Engineer: Which surface of human Toll-like receptor 5 (TLR5) does this nanobody cover?

Target: YKYDAYLCFSSKDFTWVQNALLKHLDTQYSDQNRFNLCFEERDFVPGENRIANIQDAIWNSRKIVCLVSRHFLRDGWCLEAFSYAQGRCLSDLNSALIMVVVGSLSQYQLMKHQSIRGFVQKQQYLRWPEDLQDVGWFLHKLSQQI

Starting binder: EVQLVESGGGLVQPGGSLRLSCAASGFTFSDYAMGWFRQAPGQEREFVALISWSGGSTDYSDSAKGRFTISRDNAKNTVYLQMNSLKPEDTGVYFCARVEYIYDSSGTYDYWGQGTQVTVSS

A model of the two together, with the target as the first chain:
């Protein structure tokens, strides 16, 4: 695989993703970090079809991390990427798709969205912590799943 | 329209107390973390306090720790800053601000109130 993980998120969440995840996980942000990550704002090919870039990112990445916020759920491209990543995982015994819930989204609110409902019903997701003291532990746990 | 309206500022003597309020409207208040900042004349805005969307986590600047308490009431769409043991260096305009997700004490704030003046002098 070209990448350890593709980070799929709404562009409205980019500043949070950069400060919360990339600066701690991505090798291009620090040589002390562990992972070669892919995300749209840096790694997509300018001038290419956006769906083609998403498909290439999914197939060239060992893991797909979907950062499910209210913005993610309102972005048709993010929901299509989630559905496409699930299709890649149909033949896998281990899921390559990691779902991370970000923000004040209850299980009831998540269940309203057909694309993610399977993951939500099985509680197959991580939740970004509300307590800042838990951020280090969360990043360690996420790193183990990647 | 997102609105954040601060109140409760005023003139107070050193060692006194004030309670600031920030009334929020135009959005689902319980979905957002909230912060307080202050700005002295001729200075940049500085971080004072941050509270998570449920109120379960708070953070403070070094100058605020032990003296200020941030809280929120999601039923009233209001965030508060209780300021005790006030000093002249606490003088400034106090702003509340909204952030969607916290990741450290700084946050990324997308809407700001107009501010309320706090003056601490003899």
């Amino acid at each position: 695989y070209k990448y350890d993980a593709y980070l799929c998120f709404s562009s409205k969440d980019f500043t949070w993703v950069q400060n919360a995840l990339l600066k701690h996980l991505d090798t291009q942000y620090s040589d002390q970090n562990r992972f070669n990550l892919c995300f749209e704002e840096r790694d997509f090919v300018p001038g290419e079809n956006r769906i083609a870039n998403i498909q290439d990112a999914i197939w060239n990445s060992r893991k797909i991390v979907c950062l499910v916020s209210r913005h993610f759920l309102r972005d048709g491209w993010c929901l299509e990427a989630f559905s496409y990543a699930q299709g890649r995982c149909l033949s896998d015994l281990n899921s390559a798709l990691i779902m991370v819930v970000v923000g004040s989204l209850s299980q009831y609110q998540l269940m309203k969205h057909q694309s993610i409902r399977g993951f939500v019903q099985k509680q197959q997701y991580l939740r970004w912590p509300e307590d800042l003291q838990d951020v280090g532990w969360f990043l360690h746990k996420l790193s183990q799943q990647i | 329209e997102v609105q954040l309206v601060e109140s409760g500022g005023g003139l107070v003597q050193p060692g006194g107390s004030l309670r600031l309020s920030c009334a929020a409207s135009g959005f689902t208040f319980s979905d957002y973390a909230m912060g307080w900042f202050r700005q002295a004349p001729g200075q940049e805005r500085e971080f004072v306090a941050l509270i998570s969307w449920s109120g379960g986590s708070t953070d403070y600047s070094d100058s605020a720790k032990g003296r200020f308490t941030i809280s929120r009431d999601n039923a009233k769409n209001t965030v508060y800053l209780q300021m005790n043991s006030l000093k002249p260096e606490d003088t400034g305009v106090y702003f509340c601000a909204r952030v969607e997700y916290i990741y450290d004490s700084s946050g990324t704030y997308d809407y700001w109130g107009q501010g309320t003046q706090v003056t601490v002098s003899s």

Analyst: A patch of helices and loops, with target Trp16 and Leu132 offering hydrophobic surface, and target Arg70 and Glu130 offering charge. Numbering runs sequentially along each chain, without an antibody scheme. All structures and outcomes come from comparing computed models, not from measurement.

Engineer: I'm curious whether S57R, S106E and T108E are predicted to hold the target more firmly than the start does.

Analyst: No, far less firmly. Binder Ser57 originally rests against target Glu130 and Asp131, and binder Thr108 against target Thr15. The mutated design has no reliable placement, and no single mutation can be blamed. The start remains the parent sequence.

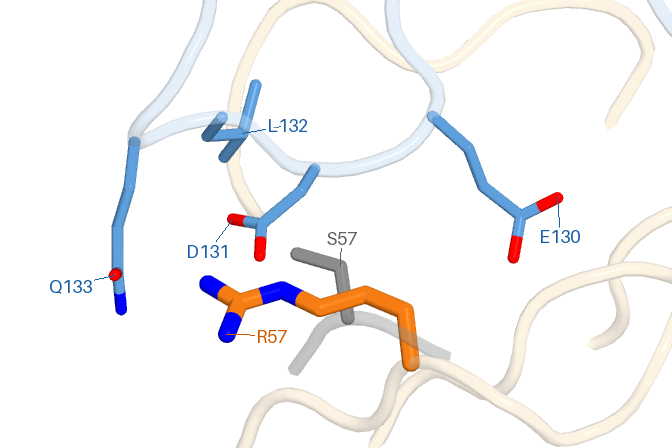
S57R is shown with the old side chain gray, the new one orange, and target Glu130, Asp131, Leu132 and Gln133 blue. In every panel, a dashed line is a polar contact in that particular model; the text goes by what most predictions agree on, which may be fewer bonds.

Engineer: If A33Y and S105R are made, would you expect a stronger or weaker binder?

Analyst: Much stronger, in the prediction. In CDR1, binder Ala33 has no steady contact, whereas Tyr33 lies against target Glu130 and hydrogen-bonds to its backbone. Binder Ser54 gains a backbone hydrogen bond to that glutamate too. Binder position 105 only grazes target Leu132 either way. The tyrosine's reach is a plausible explanation, but the mutations aren't separated. Both carry forward.

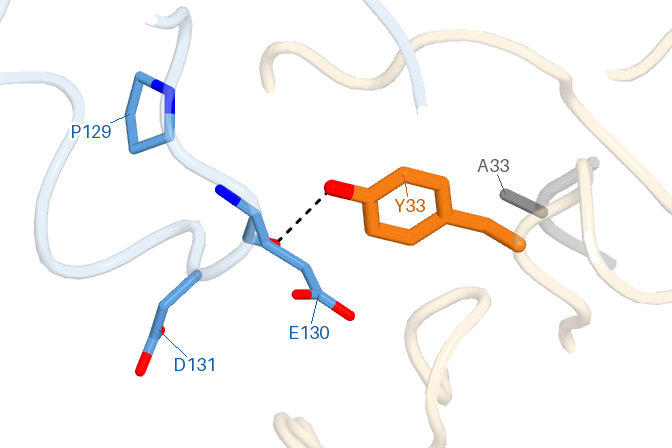
A33Y is shown beside target Pro129, Glu130 and Asp131.

Engineer: What's T108R likely to do to binding?

Analyst: Likely nothing. Arginine leans on target Thr15 as threonine does, so the added length and charge seem to offer little at this CDR3 position. The parent sequence stays.

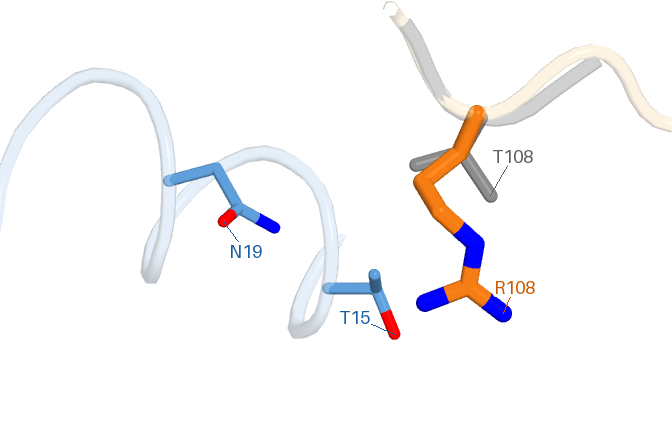
T108R is shown with target Thr15 and Asn19.

Engineer: Is the design with S52Y, G56Y and Y103W a stronger predicted binder than the parent sequence?

Analyst: No, far weaker. Beforehand, binder Ser52 hydrogen-bonds to target Glu130, binder Gly56 brushes it, and binder Tyr103 covers target Asn19 and Ala20. Afterwards, there is no dependable pose. Every mutation adds bulk, so crowding is possible, though I can't say where. None is kept.

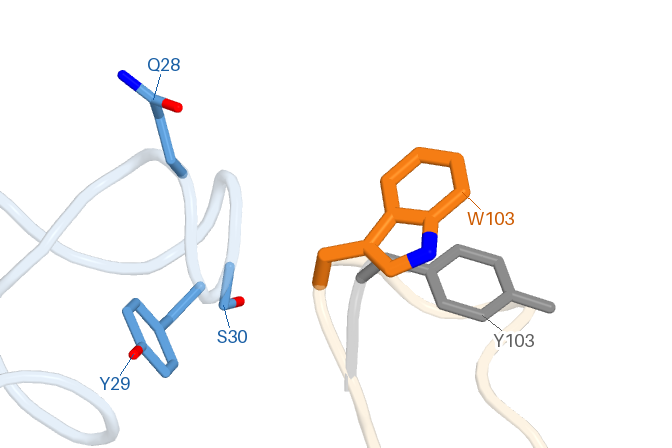
Y103W is shown near target Gln28, Tyr29 and Ser30, with the old binder laid onto the new pose.

Engineer: Does S106E alone leave the target more firmly bound in the model?

Analyst: No, about as firmly. Neither serine nor glutamate here makes steady contact. Binder Glu100 loses its hydrogen bond to target His71, and binder Thr108 leaves target Thr15, at no evident cost. The parent sequence is unchanged.

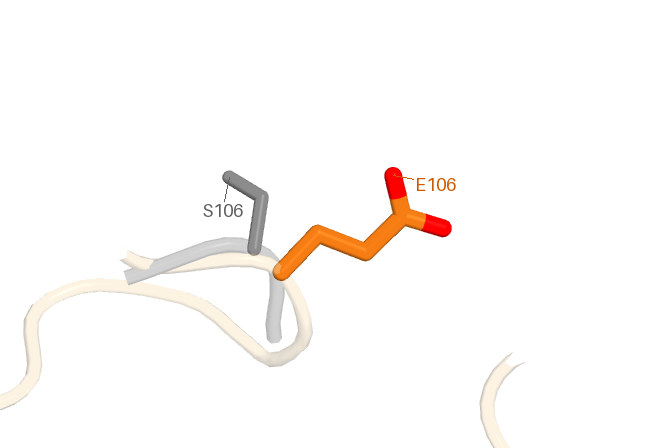
S106E is shown with no target residue close enough to draw.

Engineer: With R105A, would you call the result stronger or weaker?

Analyst: Much weaker, as modelled, so it isn't adopted. Both side chains merely skim target Leu132, which doesn't explain the drop. However, the pose shifts: binder Tyr101 picks up target Lys12 and Thr15, while binder Asp31 loses its hydrogen bond to target Ser104 and binder Tyr33 no longer lies against target Glu130. That rearrangement may be the cost.

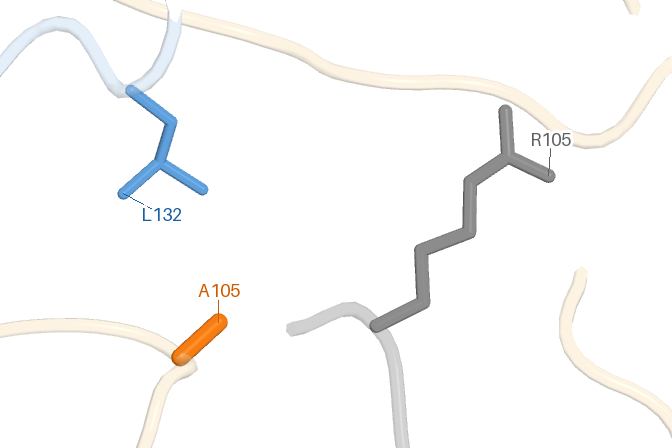
R105A is shown beside target Leu132, with the old binder superimposed on the new pose.

Engineer: What are R105A, S106T and T108L together likely to do to binding?

Analyst: Likely enhance it. Binder Leu108 reaches target Trp16 as well as Thr15, and leucine suits an aromatic surface. Binder Ala105 still skims target Leu132, and binder Thr106 has no steady partner. Credit belongs to the group, which enters the parent sequence. The penalty for R105A apparently depends on its neighbours.

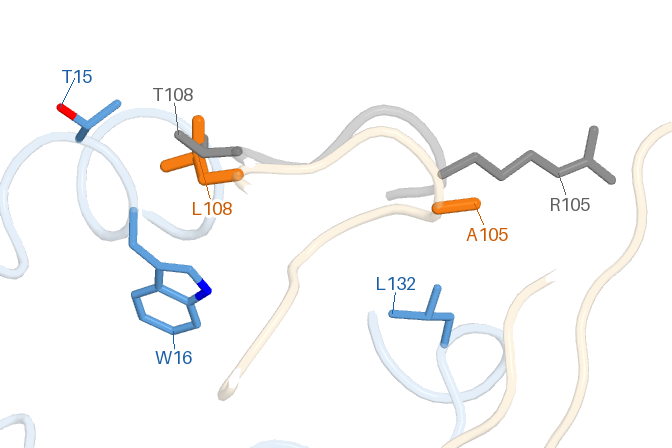
T108L and R105A are shown with target Thr15, Trp16 and Leu132.

Engineer: Is the design with Y33A, R98A and L108T expected to bind more strongly?

Analyst: No, more weakly. Binder Ala33 gives up the tyrosine's hold on target Glu130, and binder Thr108 loses the leucine's contacts with target Thr15 and Trp16. Binder position 98 has no steady contact in either form. Either loss could contribute, and the parent sequence stands.

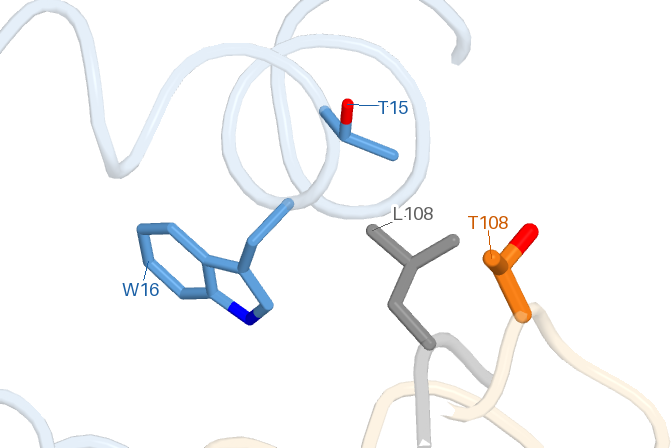
L108T is shown with target Thr15 and Trp16.

Engineer: I'd like to know whether D59L, G107Q and L108T give a firmer predicted grip.

Analyst: No, a slightly looser one. Binder position 108 again lets go of target Thr15 and Trp16. Binder Leu59, like the aspartate, hardly reaches target Leu132, and binder Gln107 finds no lasting partner, so they seem to offer little compensation. This design is set aside.

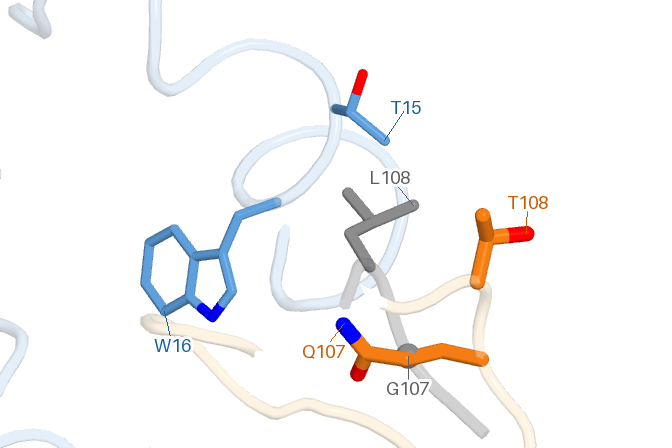
L108T and G107Q are shown with target Thr15 and Trp16.

Engineer: If I102F is made, do you predict a stronger or weaker binder?

Analyst: Far weaker. Both residues hydrogen-bond through their backbone to target Trp128 and sit against target Leu132, so the direct contacts don't explain it. Other contacts reshuffle: binder Tyr101 trades a hydrogen bond to target Asp13 for one to target Ser69, and binder Leu50 leaves target Leu132. Perhaps the ring fits less well than the smaller, branched isoleucine, which stays.

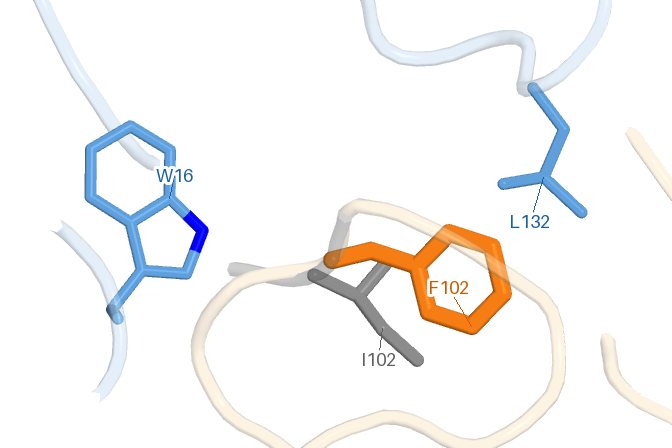
I102F is shown with target Trp16 and Leu132.

Engineer: What's the likely effect on binding of D59L, R98A, T106E and G107Q?

Analyst: Likely an improvement. Binder Leu59 lightly brushes target Gln133 as well as Leu132, and the other mutated positions have no steady contact before or after. The gains are elsewhere: binder Tyr101 meets target His71 and hydrogen-bonds to the backbone of target Arg70, while the backbone of binder Ile102 bonds to target Trp16. Some contacts go, including binder Tyr101's bond to target Asp13. The mutations may jointly alter how CDR3 sits, and all carry forward.

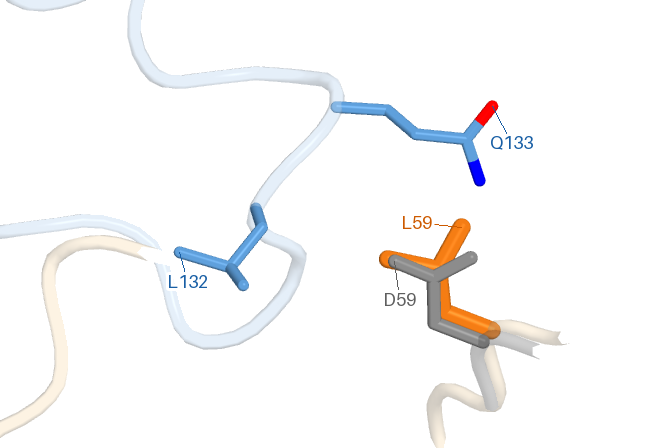
D59L is shown beside target Leu132 and Gln133.

Engineer: Is the design with L59D, A105R and L108E a stronger binder in the model?

Analyst: No, slightly weaker. Binder Asp59 loses the leucine's faint touch on target Leu132 and Gln133, while binder Arg105 grazes target Leu132 as alanine does. Binder position 108 already lacks steady contact in this parent sequence, and glutamate adds none. These contacts explain little, and the mutations are dropped.

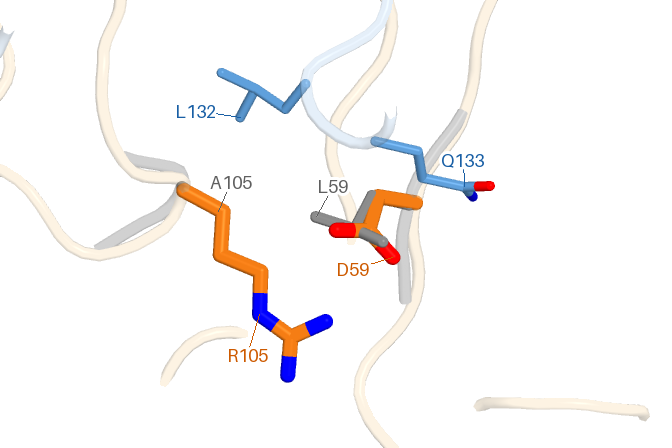
L59D and A105R are shown with target Leu132 and Gln133.

Engineer: I'm curious whether L108T alone is expected to leave the target more firmly bound.

Analyst: No, about as firmly. Neither side chain steadily touches the target here, which suggests leucine matters only when the loop brings it against the target. The parent sequence keeps it.

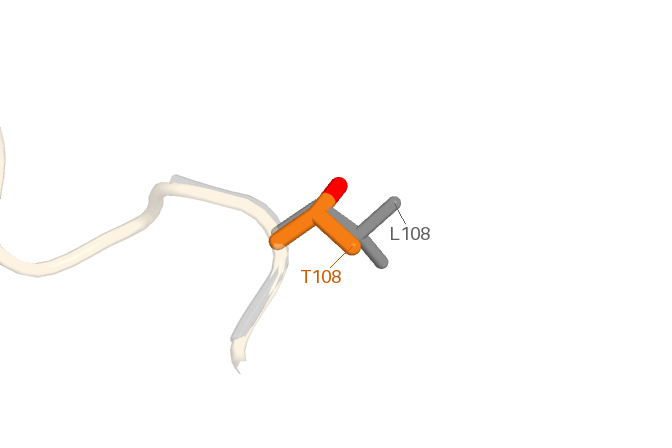
L108T is shown with no target residue near enough to draw.

Engineer: Would Y103M make a stronger or weaker predicted binder?

Analyst: Much weaker. Binder Tyr103 lies across target Trp16, Asn19 and Ala20, whereas methionine meets target Ala20 and His24. Binder Ile102 also loses its backbone hydrogen bonds to target Trp16 and Trp128, and binder Tyr101 its bond to target Arg70. The flat ring probably braces this stretch of CDR3, and tyrosine is retained.

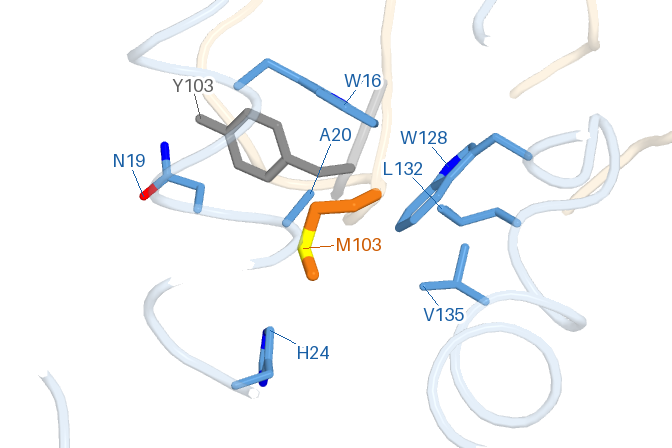
Y103M is shown with target residues including Trp16, Asn19, Ala20, His24 and Trp128.

Engineer: Which design comes out best overall?

Analyst: The one carrying A33Y, D59L, R98A, S105A, S106E, G107Q and T108L. It is predicted to bind far better than the start, with a confidently modelled interface.

Final binder: EVQLVESGGGLVQPGGSLRLSCAASGFTFSDYYMGWFRQAPGQEREFVALISWSGGSTLYSDSAKGRFTISRDNAKNTVYLQMNSLKPEDTGVYFCAAVEYIYDAEQLYDYWGQGTQVTVSS

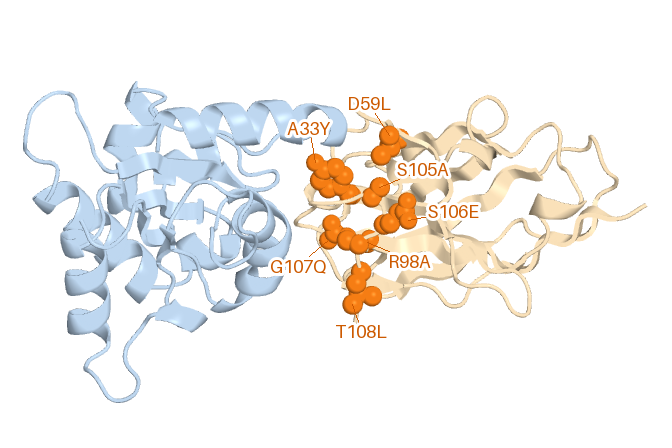
The final complex is shown with the target pale blue, the binder pale orange, and side chains that differ from the start as orange spheres.

Engineer: What does this target want from a binder?

Analyst: The predictions favor a CDR3 core of binder Tyr101, Ile102 and Tyr103: aromatic rings against target Trp16, flanking a branched aliphatic residue against target Leu132. Around target Glu130, they favor binder Tyr33 and Trp53 for broad contact, with small hydrogen-bonding serines at binder positions 52 and 54. Binder Ser57 bonds to target Asp131, and acidic binder Asp31 and Glu100 pair with target Arg70.

Binder positions 105 to 108 accept more variety, but their effects depend on the surrounding sequence, so they are best judged in combination. The predictions disfavor phenylalanine at binder position 102 and methionine at 103. Bulky replacements at binder positions 52, 56 and 57 also look risky, though that evidence comes only from grouped mutations.